# Reading an antibody interface with a TNase-like protein

Target, a TNase-like domain-containing protein: MYQYKAKLIKIVDGDTVDALIDCGFSTFKKERIRLYGINTPECRTRDKEEKKRGLAAKARLKELIKEGKNEFVVETTIDKKGKYGRLLGQLFRTEDSLQSYNDILVNEGHAKEYYGGKK

Starting antibody Fv, VH and VL: VH: EVQLQQSGAELVKPGASVKLSCKASGYTFTDLYFYWVKQRPGQGPEWIGEIDAENGNTKFNEKFKSKATLTVDKSSSTAYIQLSSLTSEDSAVYYCSSSKKEFLPTNVFAYWGQGTTLTVSS VL: DVVMTQTPKFLLVSAGDRVTITCKASQSLYQAVAWYQQKPGQSPKLLIYYASNRYTGVPDRFTGSGYGTDFTFTISAVQAEDLAVYFCQQDYTLPRTFGGGTKLEIK

The predicted pose of the binder on its target:
Amino acid sequence: MYQYKAKLIKIVDGDTVDALIDCGFSTFKKERIRLYGINTPECRTRDKEEKKRGLAAKARLKELIKEGKNEFVVETTIDKKGKYGRLLGQLFRTEDSLQSYNDILVNEGHAKEYYGGKK
Amino acid sequence: EVQLQQSGAELVKPGASVKLSCKASGYTFTDLYFYWVKQRPGQGPEWIGEIDAENGNTKFNEKFKSKATLTVDKSSSTAYIQLSSLTSEDSAVYYCSSSKKEFLPTNVFAYWGQGTTLTVSS
Amino acid sequence: DVVMTQTPKFLLVSAGDRVTITCKASQSLYQAVAWYQQKPGQSPKLLIYYASNRYTGVPDRFTGSGYGTDFTFTISAVQAEDLAVYFCQQDYTLPRTFGGGTKLEIK
Repeated sequence: MYQYKAKLIKIVDGDTVDALIDCGFSTFKKERIRLYGINTPECRTRDKEEKKRGLAAKARLKELIKEGKNEFVVETTIDKKGKYGRLLGQLFRTEDSLQSYNDILVNEGHAKEYYGGKK
Repeated sequence: EVQLQQSGAELVKPGASVKLSCKASGYTFTDLYFYWVKQRPGQGPEWIGEIDAENGNTKFNEKFKSKATLTVDKSSSTAYIQLSSLTSEDSAVYYCSSSKKEFLPTNVFAYWGQGTTLTVSS
Repeated sequence: DVVMTQTPKFLLVSAGDRVTITCKASQSLYQAVAWYQQKPGQSPKLLIYYASNRYTGVPDRFTGSGYGTDFTFTISAVQAEDLAVYFCQQDYTLPRTFGGGTKLEIK
């Protein structure tokens, strides 16, 4: 597991963000990050009730990251990109946080646990 | 169902070291986190630290970082805590606790051993 | 470190009474609070996790609530076997910390 400091670029939806990752040595990388282990309702769907829940999850993730002044810590595995070409990670307010934003979204009812790709 | 069996009571002299064990059964050992908790009579528990049974990675309460060493032995499904440079302040009941990594609740003290009483006396 | 201020320290009640125990955190924990029961001579036992979720096998009379800094644990109708010390504990940030405990006795 590797941890990187990151700055938010934008919230894509309730389980996906774009962020600028500090890789060290004055090296920064823009990545799309999928929140590992969770799934949130779709923001782009014809189902009006699912769309409302998706927008609520997206708004809540934005609030959580804003409370950390749009800076956070991403925990990920170097060799692990999801099958969709996105970096998989857990987002933490600080390096001392035990609960990720992923966990908070599940605990607040905005997301469900999801570990897709299990055989 | 995870079950944790701790080693027996210890009576030791100041300055010595002691190693306490916590044997796990009923679940895949490497899919567990292990936690160690100190409890003195009439006081609330104190979290000492924790260890990932798969890779041996640890997190510590800074208060205990120089006092305690956490290890695991996968072949015996046993977690260990070693306490060094013992003083009377180390006399307490020591609990091991555990949680599963991939099933809720995780990162809480879901399963508990029976505790090991450590007495440090001159 | 997050300080968990648990009140009251001691309760003496009759069977059937409603018991309320509170924990106040020195910083926001969101929902990252657990509650434990420790009967005399026994190890602690998890009752409530993430503020309000009952652990497997925990009777319905035990409930938890709260968000942020103020957390409440309730026993709706106390039974004789509920004689124990109860602890809150935060799992939001290092180091993990416990409340001081509440000793519950039954008349």

The site spans a target loop containing Asp96, Leu98 and Gln99, and helices bearing Arg60, Leu64, Glu67, Ile104, Asn107 and Glu108. Binder residues are marked VH or VL, numbered sequentially along each chain; unmarked residues are the target's. All structures and binding effects are computed, not measured.

## VL A32H

Q: Is VL A32H likely to strengthen binding?

A: No, it probably weakens it greatly. VL Ala32 in CDR-L1 rests against Gln99, and with histidine the model finds no reliable pose. The spot may be too tight for a ring.

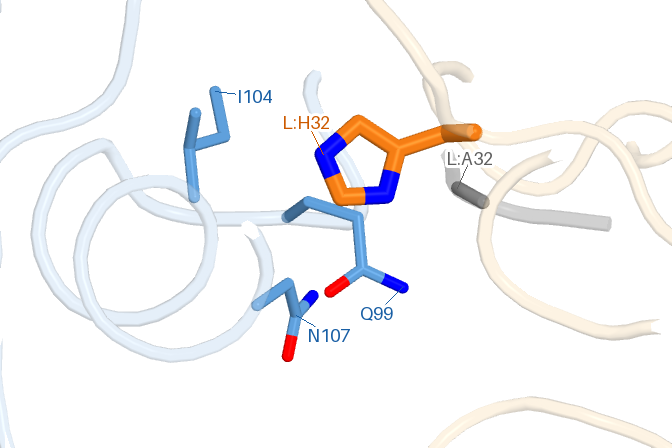
VL A32H near Gln99, Ile104 and Asn107, with the old side chain gray, the new one orange and target residues blue. In every panel, a dashed line is a polar contact in that particular model; the text follows the consensus of the predictions, so the two can differ.

## VL A32T + L94K + R96W

Q: What does VL A32T + L94K + R96W do to predicted affinity?

A: It lowers it sharply, leaving no dependable pose. Beforehand, VL Ala32 meets Gln99, while in CDR-L3, VL Leu94 packs against Asp96 and Leu98, and VL Arg96 against Leu98. No single mutation can be blamed.

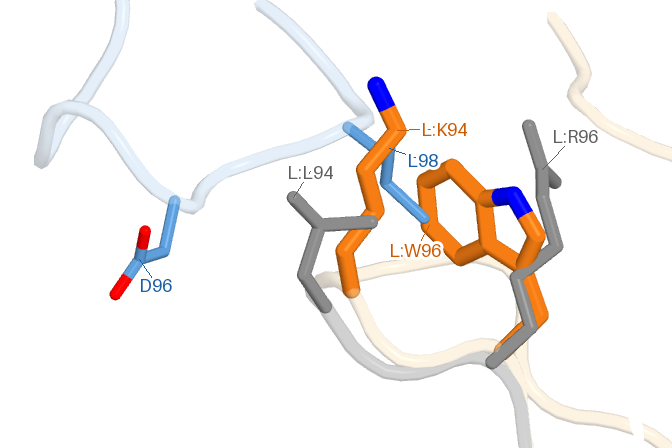
VL L94K + R96W overlaid on the earlier pose, near Asp96 and Leu98.

## VH L104F

Q: Is the VH L104F mutant predicted to bind more poorly than the best design so far?

A: No, about equally. VH Leu104 in CDR-H3 lies against Glu113. Phenylalanine keeps that contact, reaches Val106 and hydrogen-bonds to Glu113 through its backbone, while VH Asn107 bonds to the Leu98 backbone. The extra contacts bring no clear gain, and leucine stays.

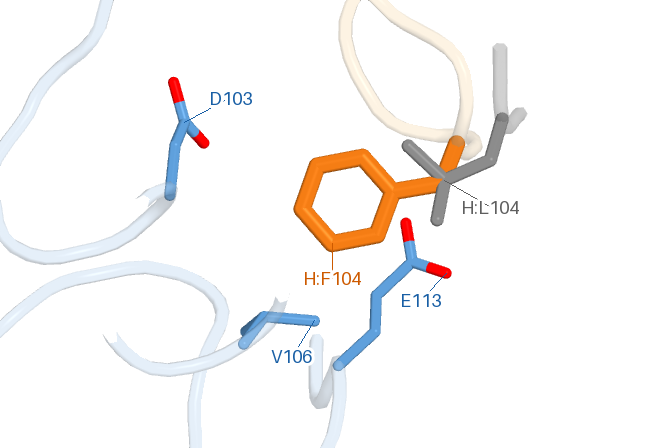
VH L104F near Asp103, Val106 and Glu113.

## VL Q31T

Q: Is VL Q31T likely to strengthen binding?

A: No, it is probably neutral. VL Gln31 in CDR-L1 packs against Asn107 and hydrogen-bonds to its backbone. Threonine loses the packing but still bonds to Asn107, so a shorter polar residue seems adequate. Glutamine stays.

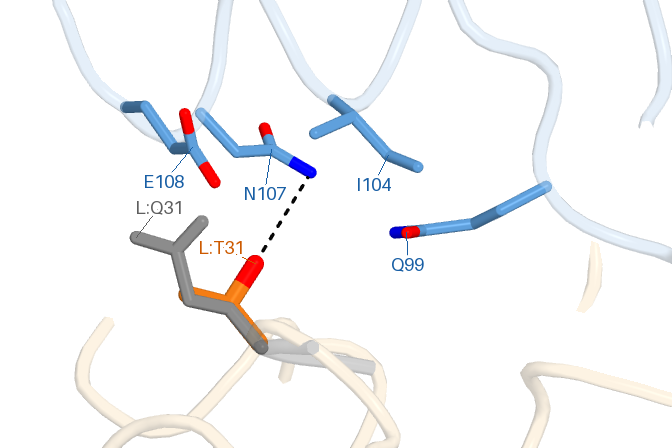
VL Q31T near Gln99, Ile104, Asn107 and Glu108.

## VH N107A + VL L94V + R96S

Q: How does VH N107A + VL L94V + R96S affect predicted affinity?

A: It lowers it greatly, and the pose becomes uncertain. VH Asn107 in CDR-H3 grazes Leu98, and VL Leu94 and VL Arg96 pack against it. Shrinking them all may leave that hydrophobic side chain poorly covered.

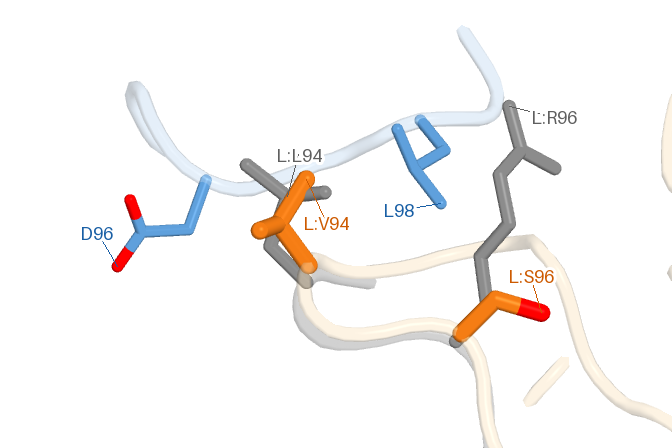
VL L94V + R96S overlaid on the earlier pose, near Asp96 and Leu98.

## VH K59M

Q: Is the VH K59M mutant predicted to be a poorer binder than the best design so far?

A: No, a better one, and it becomes the best design so far. Lysine and methionine at this CDR-H2 position both only brush Leu98, so the contacts do not explain the gain.

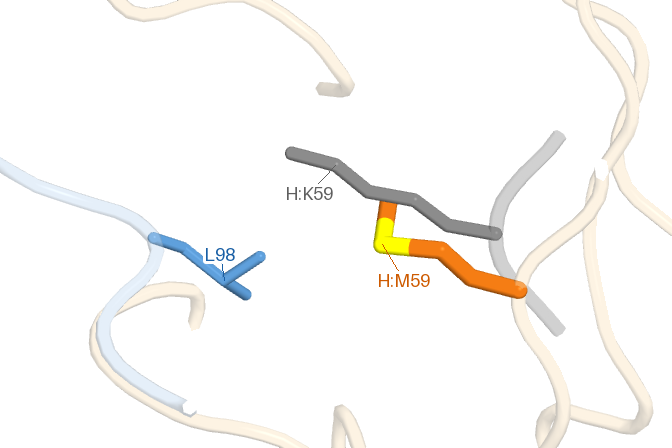
VH K59M near Leu98.

## VH L104Y + VL Y50T + L94K

Q: Is VH L104Y + VL Y50T + L94K likely to strengthen binding?

A: Yes, likely, and all three mutations carry forward. VH Leu104 only skims Glu113 in the preceding design, whereas tyrosine packs against Val106, Asn107 and Glu113. In CDR-L2, VL Thr50 keeps the tyrosine's packing on Asn107 but loses its hydrogen bond. VH Met59 now settles against Leu98.

VL Lys94 preserves the leucine's packing and backbone hydrogen bond with Asp96, and adds a salt bridge to that residue. A long side chain with a positive tip plausibly suits a leucine next to an aspartate, but the credit cannot be divided among the mutations.

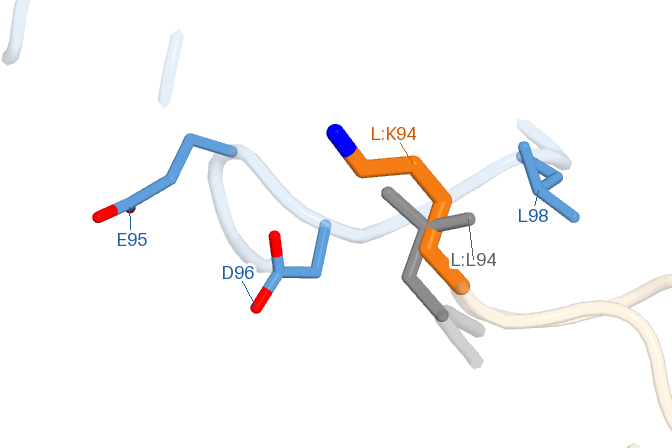
VL L94K near Glu95, Asp96 and Leu98.

## VL Q31N + T93F + R96F

Q: What does VL Q31N + T93F + R96F do to predicted affinity?

A: It lowers it steeply, with no trustworthy pose. The mutations alter the residues packing on Asn107 and Leu98 and replace VL Thr93, which hydrogen-bonds to the Asp96 backbone. Phenylalanine has no hydroxyl to offer there, though its share of the loss is unknown.

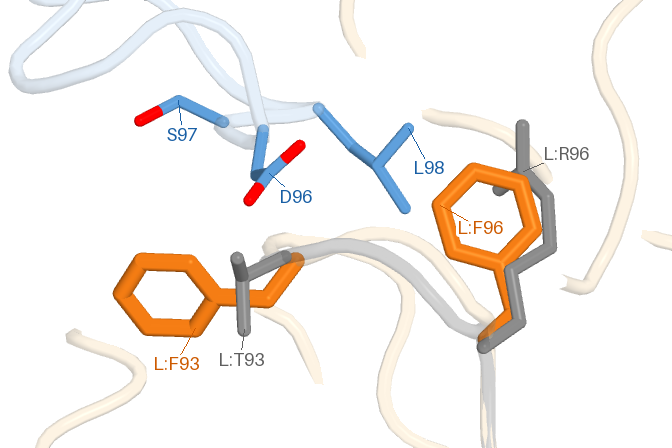
VL T93F + R96F overlaid on the earlier pose, near Asp96, Ser97 and Leu98.

## VL D91L

Q: Is the VL D91L mutant predicted to bind more poorly than the best design so far?

A: Yes, far more poorly, and the model cannot place it reliably. VL Asp91 in CDR-L3 has only glancing contact with Leu98 and Gln99. That hardly explains the loss; perhaps the aspartate supports the loop's shape.

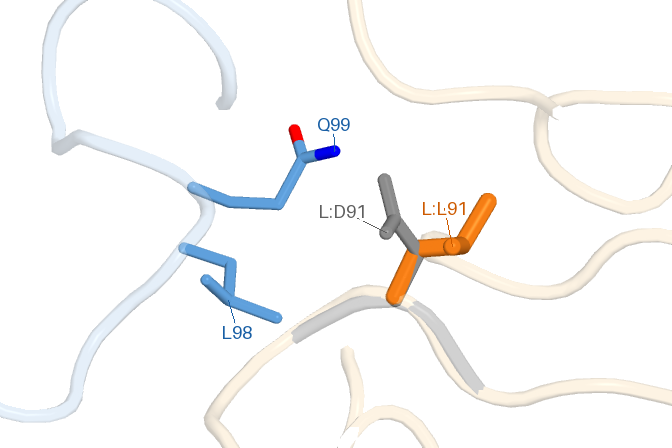
VL D91L overlaid on the earlier pose, near Leu98 and Gln99.

## VL Q31S + T93Y + K94V

Q: Is VL Q31S + T93Y + K94V likely to strengthen binding?

A: No, it probably weakens it greatly. VL Ser31 loses hold of Asn107. VL Tyr93 gives up the hydrogen bond to Asp96 and merely brushes the target loop. VL Val94 retains the backbone bond and packing, without the salt bridge. The pose shifts, and new packing of VL Tyr92 against Ile104 evidently does not compensate.

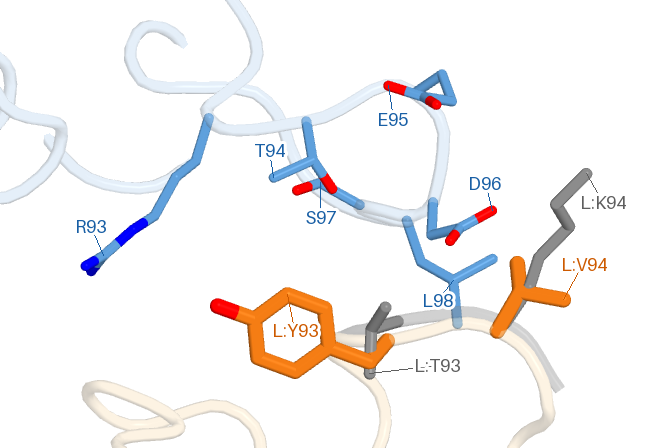
VL T93Y + K94V near Arg93, Asp96, Ser97 and Leu98.

## VL T50Y + T93I + K94L

Q: How does VL T50Y + T93I + K94L affect predicted affinity?

A: It lowers it greatly. VL Tyr50 packs against and hydrogen-bonds to both Gln99 and Asn107. However, VL Ile93 trades the hydrogen bond to Asp96 for packing, and VL Leu94 lacks the salt bridge. The polar contacts with Asp96 may matter more than those gained.

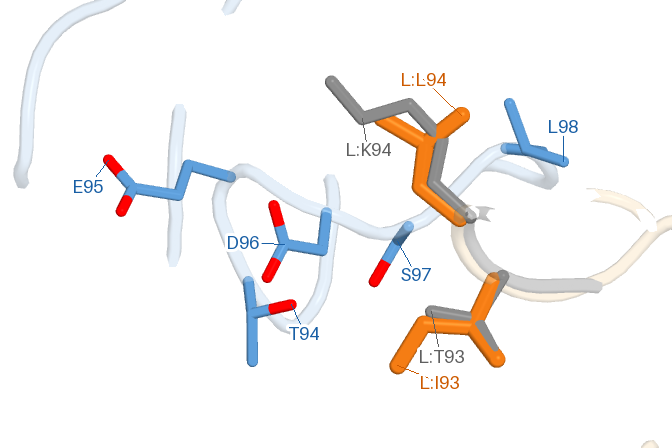
VL T93I + K94L near Glu95, Asp96, Ser97 and Leu98.

## VL Y30F + Q31Y + K94I

Q: Is the VL Y30F + Q31Y + K94I mutant predicted to be a poorer binder than the best design so far?

A: Yes, much poorer, with no credible pose. VL Tyr30 in CDR-L1 packs against Leu64 and Ile104 and hydrogen-bonds to Glu67. The mutant removes its hydroxyl, adds bulk beside Asn107 and drops the charge facing Asp96. Any of these could contribute.

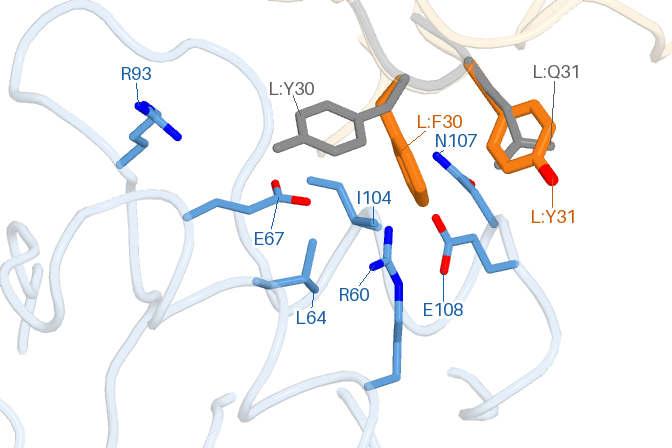
VL Y30F + Q31Y overlaid on the earlier pose, near Leu64, Glu67, Ile104 and Asn107.

## VL R96K

Q: Is VL R96K likely to strengthen binding?

A: No, it probably weakens it severely. VL Arg96 lies against Leu98, and lysine yields no reliable pose despite keeping the charge. Arginine's reach or flat guanidinium group may be needed, which fits the lost pose in every mutant replacing it.

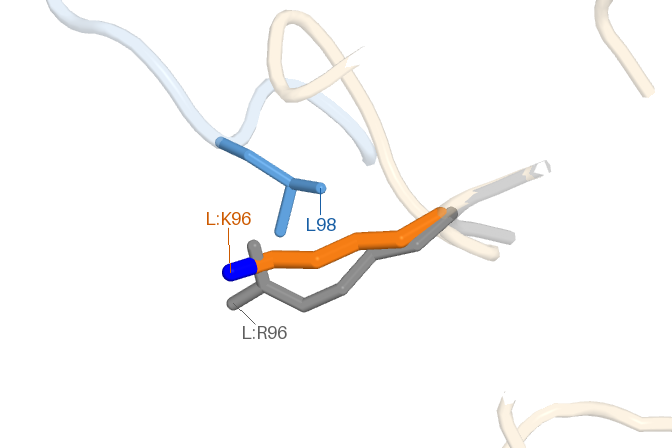
VL R96K overlaid on the earlier pose, near Leu98.

## VH M59K

Q: What does VH M59K do to predicted affinity?

A: It raises it, making this the best design so far. VH Met59 packs against Leu98, while the restored lysine only grazes it, so contacts do not explain the gain. The opposite swap also helps earlier, suggesting dependence on the surrounding mutations or variability in the predictions.

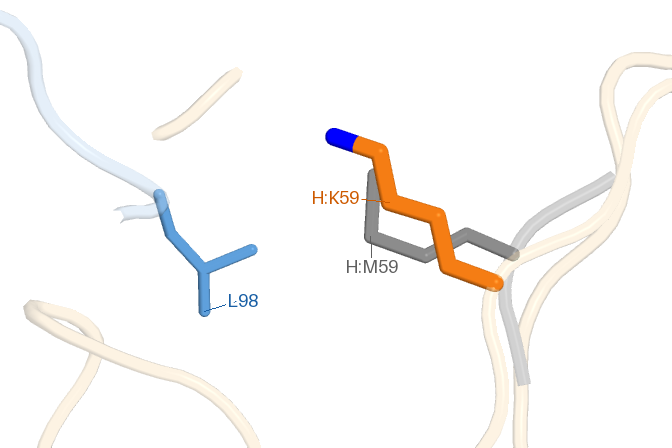
VH M59K near Leu98.

## VL Y92R

Q: Is the VL Y92R mutant predicted to bind more poorly than the best design so far?

A: Yes, far more poorly, and no convincing pose emerges. VL Tyr92 in CDR-L3 packs against Gln99 and forms a backbone-to-backbone hydrogen bond with Leu98. Arginine could make that bond too, so the ring may be what holds this segment in place.

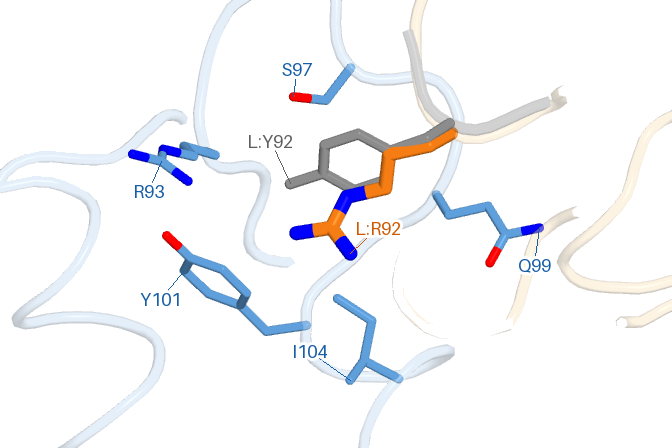
VL Y92R overlaid on the earlier pose, near Arg93, Gln99, Tyr101 and Ile104.

## VL Q31Y

Q: Is VL Q31Y likely to strengthen binding?

A: No, it probably weakens it. Tyrosine packs against Asn107 as glutamine does, but VL Thr50 loses its own contact there. The larger side chain may disturb the fit around Asn107.

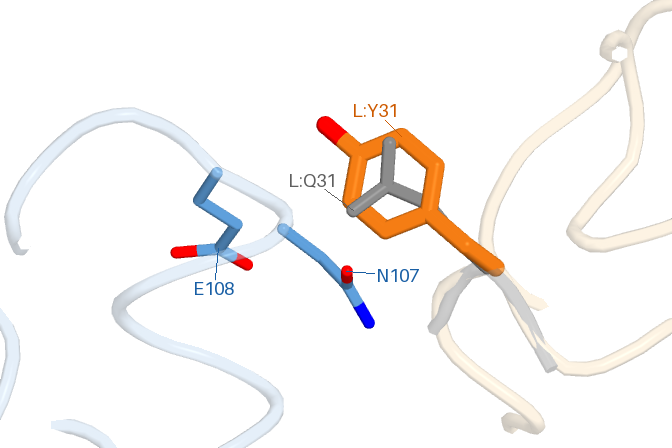
VL Q31Y near Asn107 and Glu108.

## VL Y30H

Q: How does VL Y30H affect predicted affinity?

A: It lowers it. Histidine keeps the hydrogen bond to Glu67 and adds another to Arg60, while VL Asp91 bonds to Gln99. But the tyrosine's packing on Leu64 and Ile104 disappears, as does that of VL Gln31 on Asn107. New polar contacts apparently cannot replace this cover.

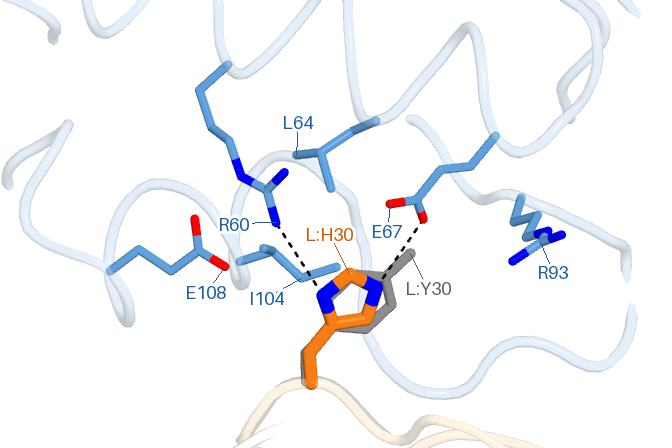
VL Y30H near Arg60, Leu64, Glu67 and Ile104.

## What this target wants from a binder

The best design overall carries VH L104Y + VL Y50T + L94K, with VH Lys59 restored. It has a confidently modelled interface and is predicted to bind far better than the start.

Final sequence: VH: EVQLQQSGAELVKPGASVKLSCKASGYTFTDLYFYWVKQRPGQGPEWIGEIDAENGNTKFNEKFKSKATLTVDKSSSTAYIQLSSLTSEDSAVYYCSSSKKEFYPTNVFAYWGQGTTLTVSS VL: DVVMTQTPKFLLVSAGDRVTITCKASQSLYQAVAWYQQKPGQSPKLLIYTASNRYTGVPDRFTGSGYGTDFTFTISAVQAEDLAVYFCQQDYTKPRTFGGGTKLEIK

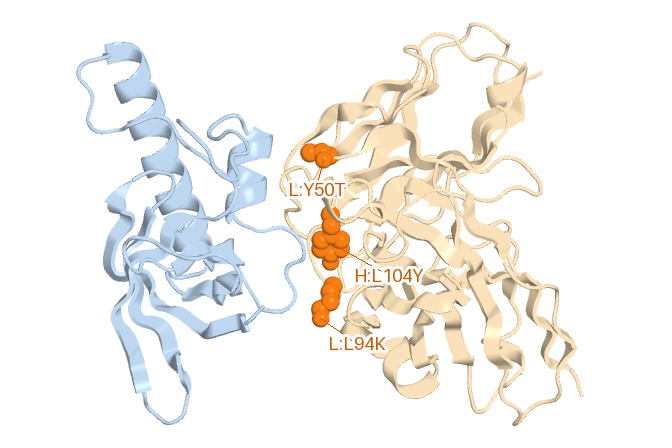
The final complex, with the target pale blue, the binder pale orange and side chains that differ from the start as orange spheres.

The predictions favor an interface carried mainly by VL. Along the target loop, they favor aromatic VL Tyr92 against Gln99, hydroxyl-bearing VL Thr93 at the Asp96 backbone, positive VL Lys94 at the Asp96 side chain, and VL Arg96 against Leu98. The support for VL Thr93 and VL Lys94 comes only from combined mutations. VH Pro105 also covers Leu98 and Gln99, whereas VH Tyr104 is not among the final design's firm contacts.

On the helices, they favor VL Tyr30, which offers a ring to Leu64 and Ile104 and a hydroxyl to Glu67. Modest polar side chains at VL 31 and VL 50 suit Asn107. Framework VL Tyr67, never mutated, hydrogen-bonds to Arg60 and Glu108.

The predictions argue against bulk at VL 31 or VL 32, leucine in place of VL Asp91, losing the ring at VL 92, and even a conservative replacement of VL Arg96. They also discourage trading the polar contacts with Asp96 for hydrophobic ones, or the packing on Leu64 and Ile104 for extra hydrogen bonds.